Minibinder designs against a HicB-like antitoxin

Target, the HicB-like antitoxin of an Actinomycetes HicAB toxin-antitoxin system (possibly one domain of it): MRTYVAIAERSGDWWAISVPELPGVFTQAKTLERGEAMAREAIALMVDVPAHMVEVKLETEVPAAAHELDDLRLARRRRAEASEREAVNLVKAAQRLTSVMSVRDAGKVLGVSYQRVSQLSRTRLPAVGEKSARRRTTT

Starting design, a 72-residue minibinder: MLKEEIIKALGITEEEFDKAIDALKTVLQRFGIPVKDEEDVIDYLLSNEIVPGPKRLIKMIAVLVKSIKEDE

The site joined a strand surface of the target, including A16, F26, T27 and Q28, to a loop around G24 and a helix running through R34, M38, E41, L45 and M46. Binder helix 2 lay across the strands, while binder helix 4 followed the target helix. Every structure and outcome here is a prediction, and none rests on a binding measurement.

Mutant 1. R30T made the starting design a better predicted binder. In helix 2, the arginine had formed a salt bridge with target E9 and rested against target S11 and A16. Threonine gave up the bridge but touched the same residues and added a hydrogen bond to S11. A short polar side chain may suit this strand surface better than a long, flexible one. The change was kept.

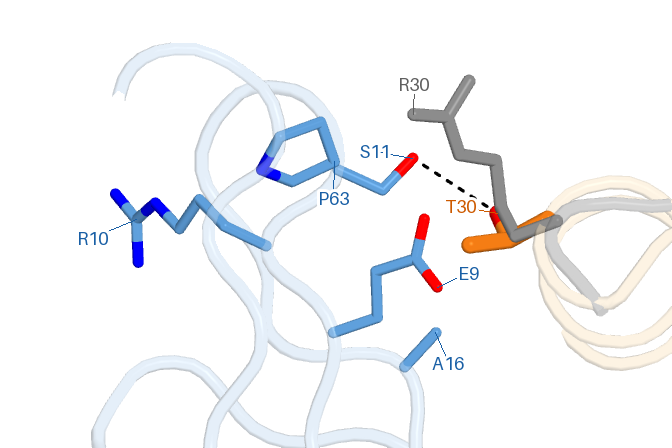
R30T near target E9, S11 and A16, with the old side chain in gray, the new one in orange and target residues in blue. Only one of the repeated predictions is pictured each time, with dashes for its possible hydrogen bonds; some don't hold up in repeat predictions, and the text doesn't count them.

Mutant 2. With V27I, predicted binding was about level with the best design so far. This helix 2 position still met target A16 and F26, and the extra carbon reached target T27 and Q28. There seemed to be room for it but no net benefit, and valine stayed.

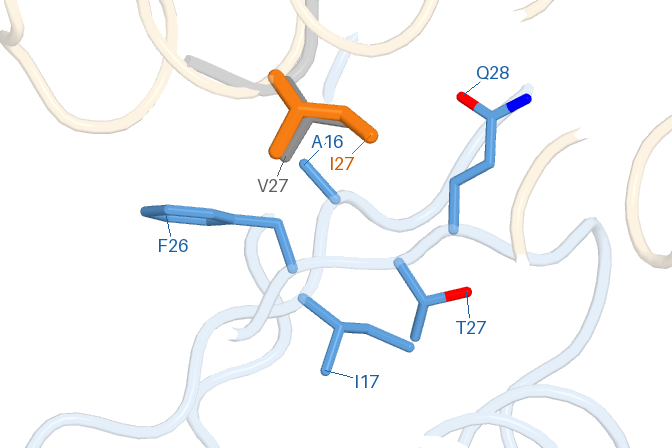
V27I beside target A16, F26, T27 and Q28.

Mutant 3. I33M/L64K/D71E was expected to be a far weaker binder and was dropped. It could not be placed reliably on the target, leaving no new contacts to read. Loop residue I33 had touched target F26, while in helix 4, L64 had covered target T27 and Q28 and D71 had bonded to target K30 and R34. Putting a charge in place of leucine may have been costly, but that change was not isolated.

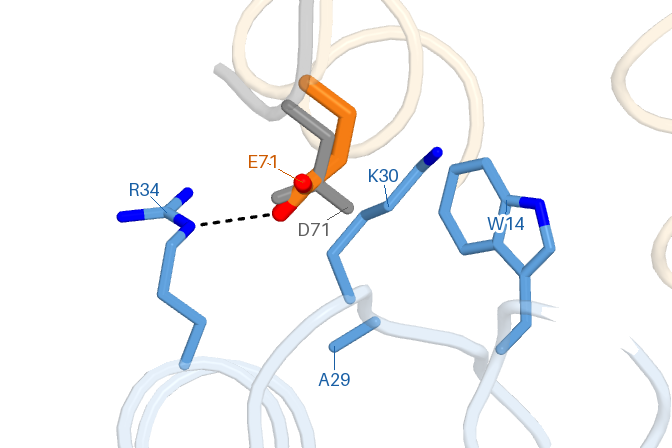
D71E with target W14, A29, K30 and R34.

Mutant 4. S67A left predicted binding essentially unchanged and was not adopted. Alanine in helix 4 still touched target M38 but lost the serine's hydrogen bond to the backbone of target Q28, which therefore appeared dispensable.

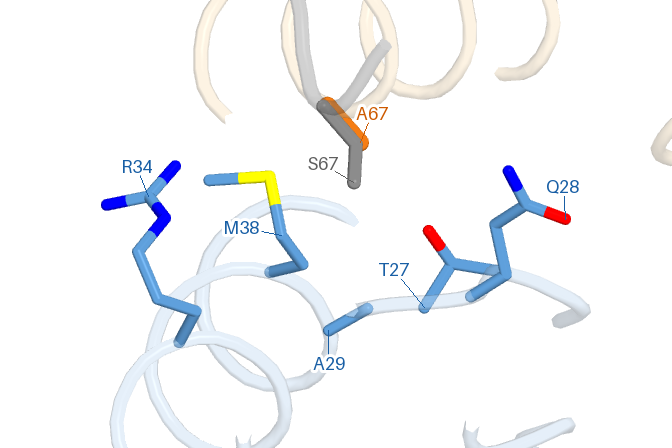
S67A near target Q28 and M38.

Mutant 5. F31K/L64Y/S67A, a far poorer predicted binder, was discarded. In helix 2, F31 had spread over target I7, E9, A16, I17, S18 and F26. Lysine made hydrogen bonds there, but put a charge where a nonpolar ring had been. Y64 touched target F26 and bonded to the backbone of target T27. Since S67A alone had been neutral, suspicion fell on the other two changes.

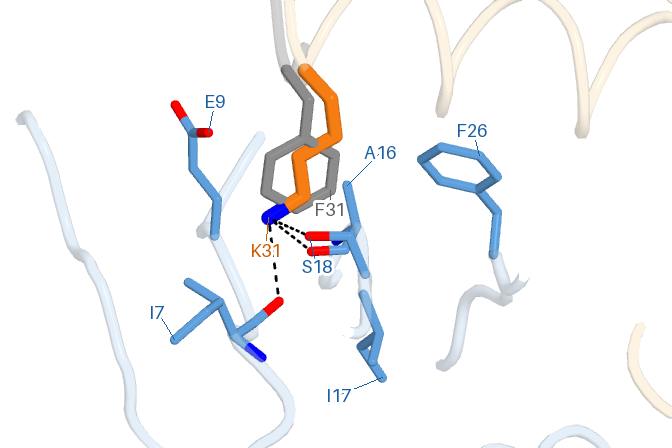
F31K among target I7, A16, S18 and F26.

Mutant 6. K66H/S67M/E70N was expected to bind far more weakly and was set aside. The model gave no dependable arrangement of the complex. The changes, all in helix 4, removed the charges that had paired K66 with target E41 and E70 with target R34. Methionine may also have been too bulky beside target Q28 and M38.

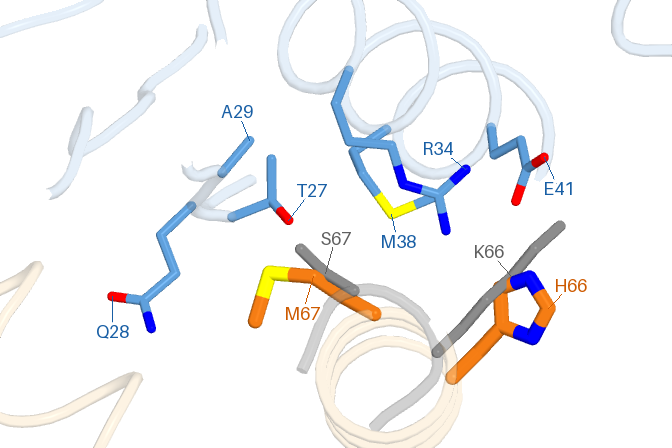
S67M and K66H with target Q28, M38 and E41.

Mutant 7. I33V/K59L/E70K gave a poorer predicted binder and was not kept. The shorter V33 lost target F26, although binder Y44 picked it up, and L59 in helix 4 retained the contact with target L45. K70 still lay against target R34, but like charges now replaced a salt bridge, a plausible contributor to the loss.

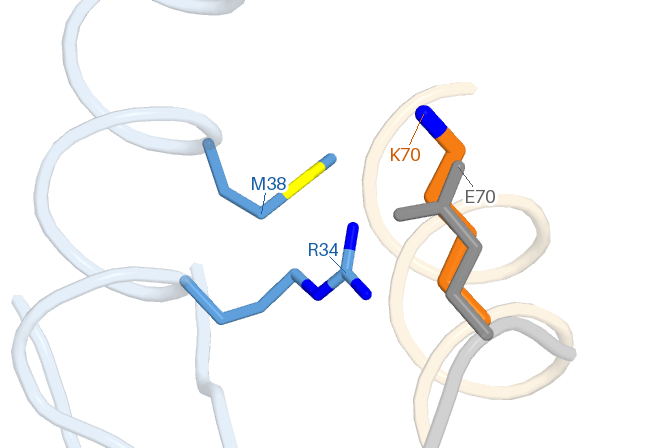
E70K near target R34 and M38.

Mutant 8. L24V/L28Q/F31D was a far poorer predicted binder and went no further. Its position on the target was too uncertain to show contacts. All three original helix 2 residues had touched target F26, so making one smaller, one polar and one charged probably dismantled the nonpolar cover over that ring.

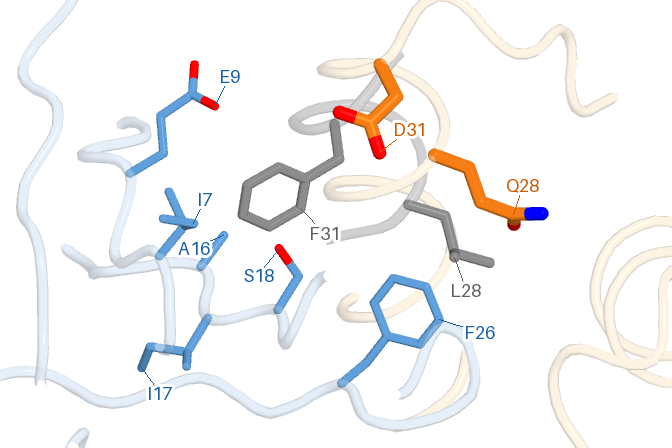
F31D and L28Q with target A16, S18 and F26.

Mutant 9. For M60Y/E70W/D71F, the expectation was much weaker binding, and it was dropped. In helix 4, Y60 traded methionine's contacts with target V25 and A42 for hydrogen bonds to the backbone of target G24 and F26. W70 and F71 made broad contact but gave up their salt bridges to target R34, and binder T30 lost its bond to target S11. The added aromatic surface apparently could not offset these losses.

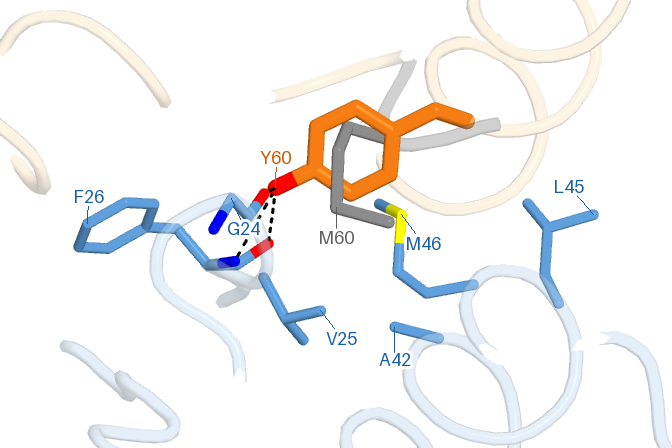
M60Y near target G24, V25, F26 and A42.

Mutant 10. L45Q/E49F/V63I was expected to be a stronger binder and became the best design so far. Q45, in helix 3, left target F26 and hydrogen-bonded to the backbone of target G24. Loop residue F49 also met G24, where glutamate had made no lasting contact. In helix 4, I63 reached beyond target A42 to target E41 and L45, and binder K59 gained a salt bridge with target D48. Better coverage of the target's loop and helix may both have helped.

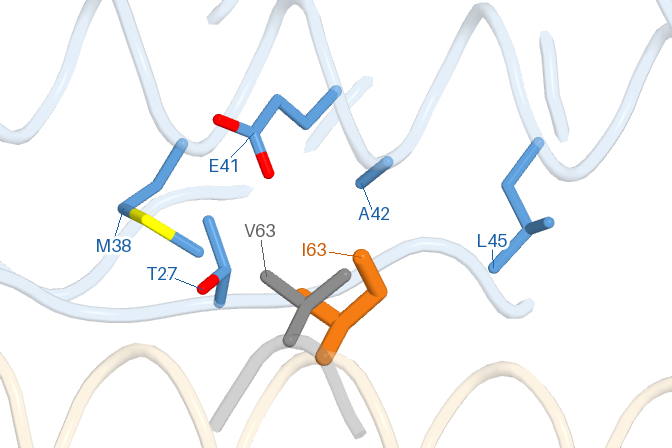
V63I beside target E41, A42 and L45.

Mutant 11. N48A produced a poorer predicted binder, so asparagine stayed. This loop residue had only grazed target P23 and G24, and alanine made no consistent contact. So small a difference hardly explains the result; asparagine may have helped shape the binder's loop.

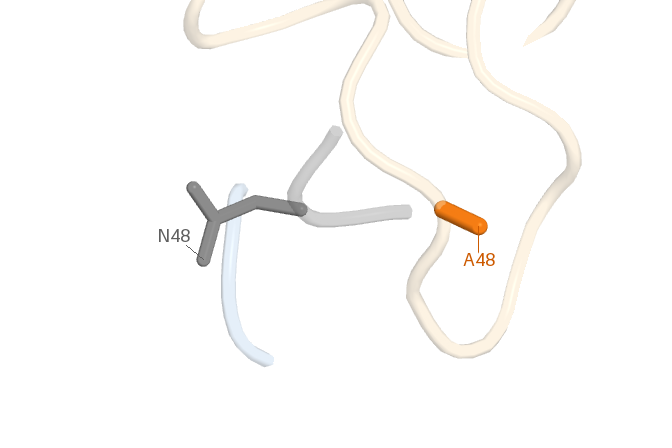
N48A, with the old binder laid onto the new pose and no target residue close enough to draw.

Mutant 12. P54L was expected to be a much weaker binder and was rejected. Neither residue made lasting contact with the target, and binder F49 and R56 actually gained contacts with target P23 and G24, respectively. The contacts do not explain the loss. Proline's rigid backbone may have organized the start of helix 4.

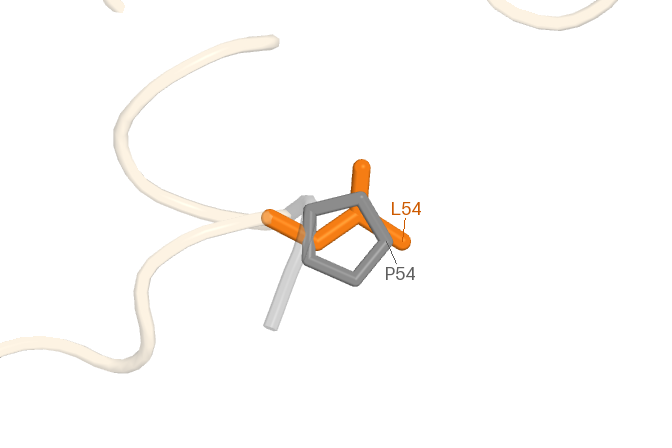
P54L, with no target residue near enough to be shown.

Mutant 13. L64Y proved a far poorer predicted binder, and leucine was retained. Leucine had touched target T27; tyrosine also reached target F26 and Q28 and bonded to the T27 backbone. Meanwhile, binder L24 lost target F26, K59 lost target M46 and I63 lost target E41. The large ring may have displaced its neighbors. This change could account for mutant 5, leaving the cost of F31K unknown.

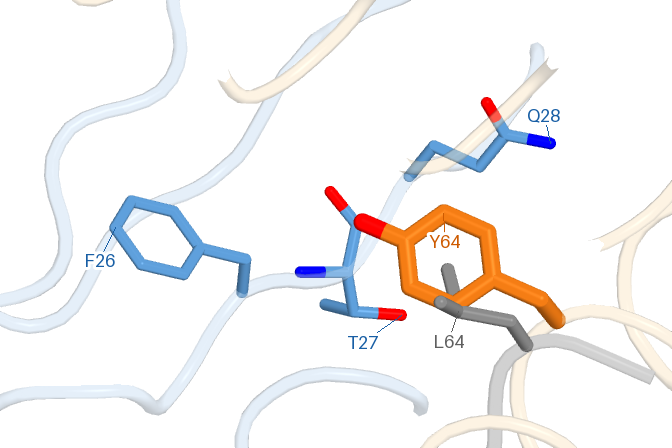
L64Y against target F26, T27 and Q28.

Mutant 14. I63L/S67Q/E70T was expected to be a weaker binder and was not adopted. L63 kept isoleucine's contacts and added target M38. Q67 lost the bond to the target Q28 backbone, and T70 only brushed target R34, to which E70 had been hydrogen-bonded. Because alanine had shed the Q28 bond harmlessly, any cost at position 67 more likely came from size.

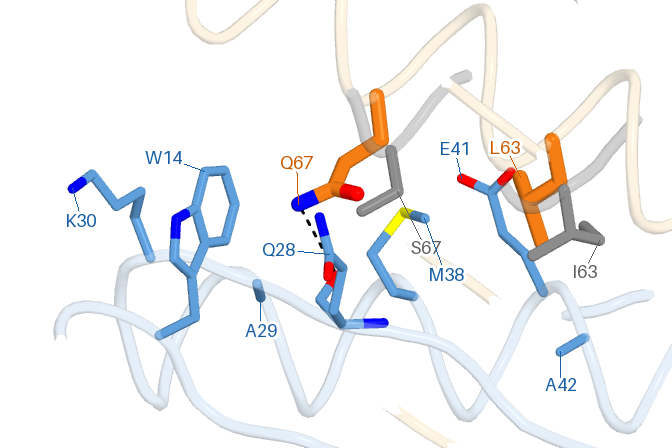
I63L and S67Q near target Q28, M38, E41 and A42.

Mutant 15. V27I/M60Q/S67A yielded a better predicted binder, and all three changes were carried forward. I27 again extended to target T27 and Q28, while A67 made only light contact. Q60 gave up methionine's contacts with target V25 and M46 but hydrogen-bonded to the backbone of target F26. The other two changes had each been neutral in an earlier background, which points to Q60 without isolating it. Its slender amide may suit an exposed strand backbone.

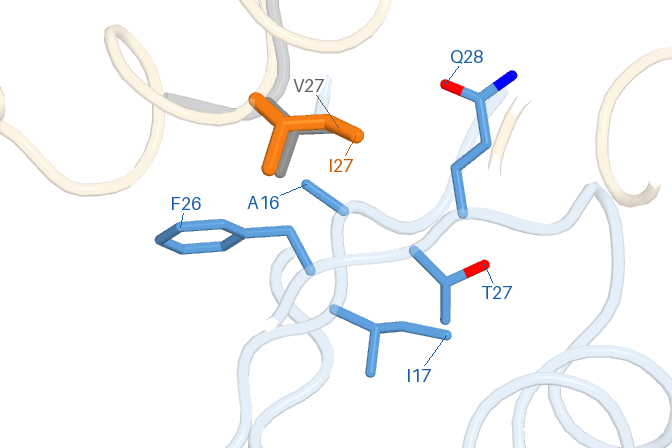
V27I with target A16, F26, T27 and Q28.

Mutant 16. A23M/Q60H/E70Q was a much poorer predicted binder and was discarded. In helix 2, M23 pressed against target Q28, which alanine had only skimmed. H60 kept the bond to the target F26 backbone and added target V25 and M46, while Q70 lost the salt bridge with target R34. Crowding at 23 or 60 is a possible cause; the backbone bond alone was not enough.

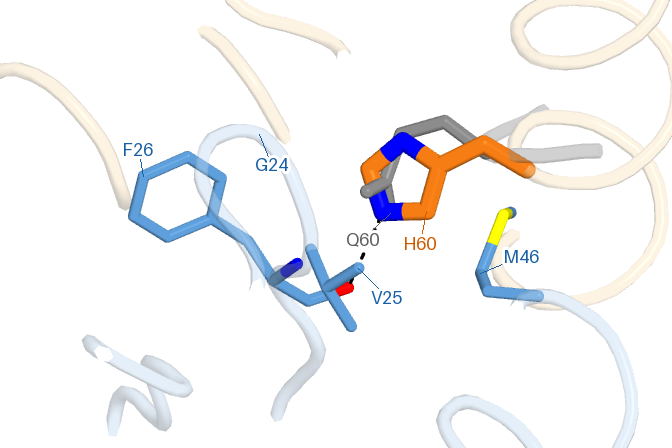
Q60H beside target V25, F26 and M46.

Mutant 17. K19E/R56N/E70A was neither a better nor a poorer predicted binder, and the best design so far stood. Position 19, in helix 2, remained off the interface. In helix 4, N56 lost arginine's bond to the target G24 backbone, and A70 exchanged the salt bridge with target R34 for contact with target M38. Unless the changes offset one another, neither bond was essential, which cautions against blaming earlier losses simply on a missing bridge at 70.

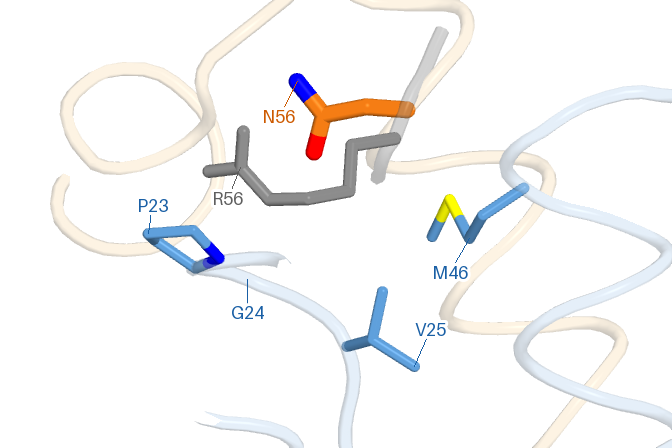
R56N near target G24 and M46.

The best design overall was mutant 15, carrying V27I/R30T/L45Q/E49F/M60Q/V63I/S67A. It was expected to be a far stronger binder than the start, and its interface was modelled with confidence.

Final sequence: MLKEEIIKALGITEEEFDKAIDALKTILQTFGIPVKDEEDVIDYQLSNFIVPGPKRLIKQIAILVKAIKEDE

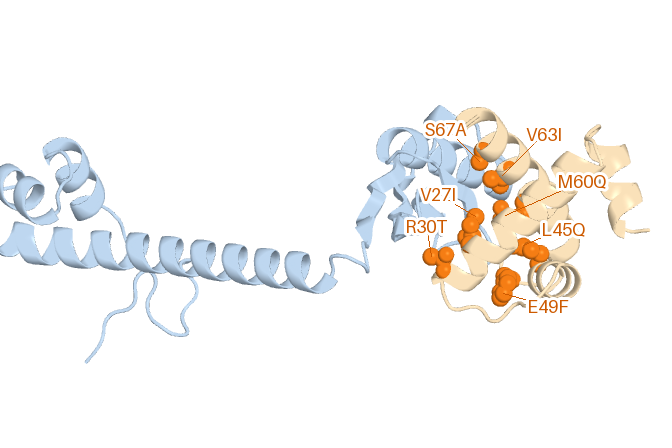
The final complex, with the target in pale blue, the binder in pale orange and side chains that differ from the start as orange spheres.

The predictions favor a binder that surrounds target F26 with nonpolar side chains, here L24, valine or isoleucine at 27, L28, F31 and Y44, with F31 spanning the neighboring strands. They favor threonine at binder position 30, beside target S11. The other gains came in groups: binder Q45 and F49 at the target G24 loop with I63 against the target helix, then Q60 at the target F26 backbone with I27 and A67. Binder K59 and K66 offered charge partners for target D48 and E41, and D71 bonded to the target K30 backbone, though none was tested alone. The salt bridge from binder E70 appeared optional.

The predictions argue against tyrosine in place of binder L64 and, less directly, against rings at 60, anything larger than serine or alanine at 67, and charges at 31 or 64. They also favor keeping binder N48 and P54, which mattered despite little or no contact with the target.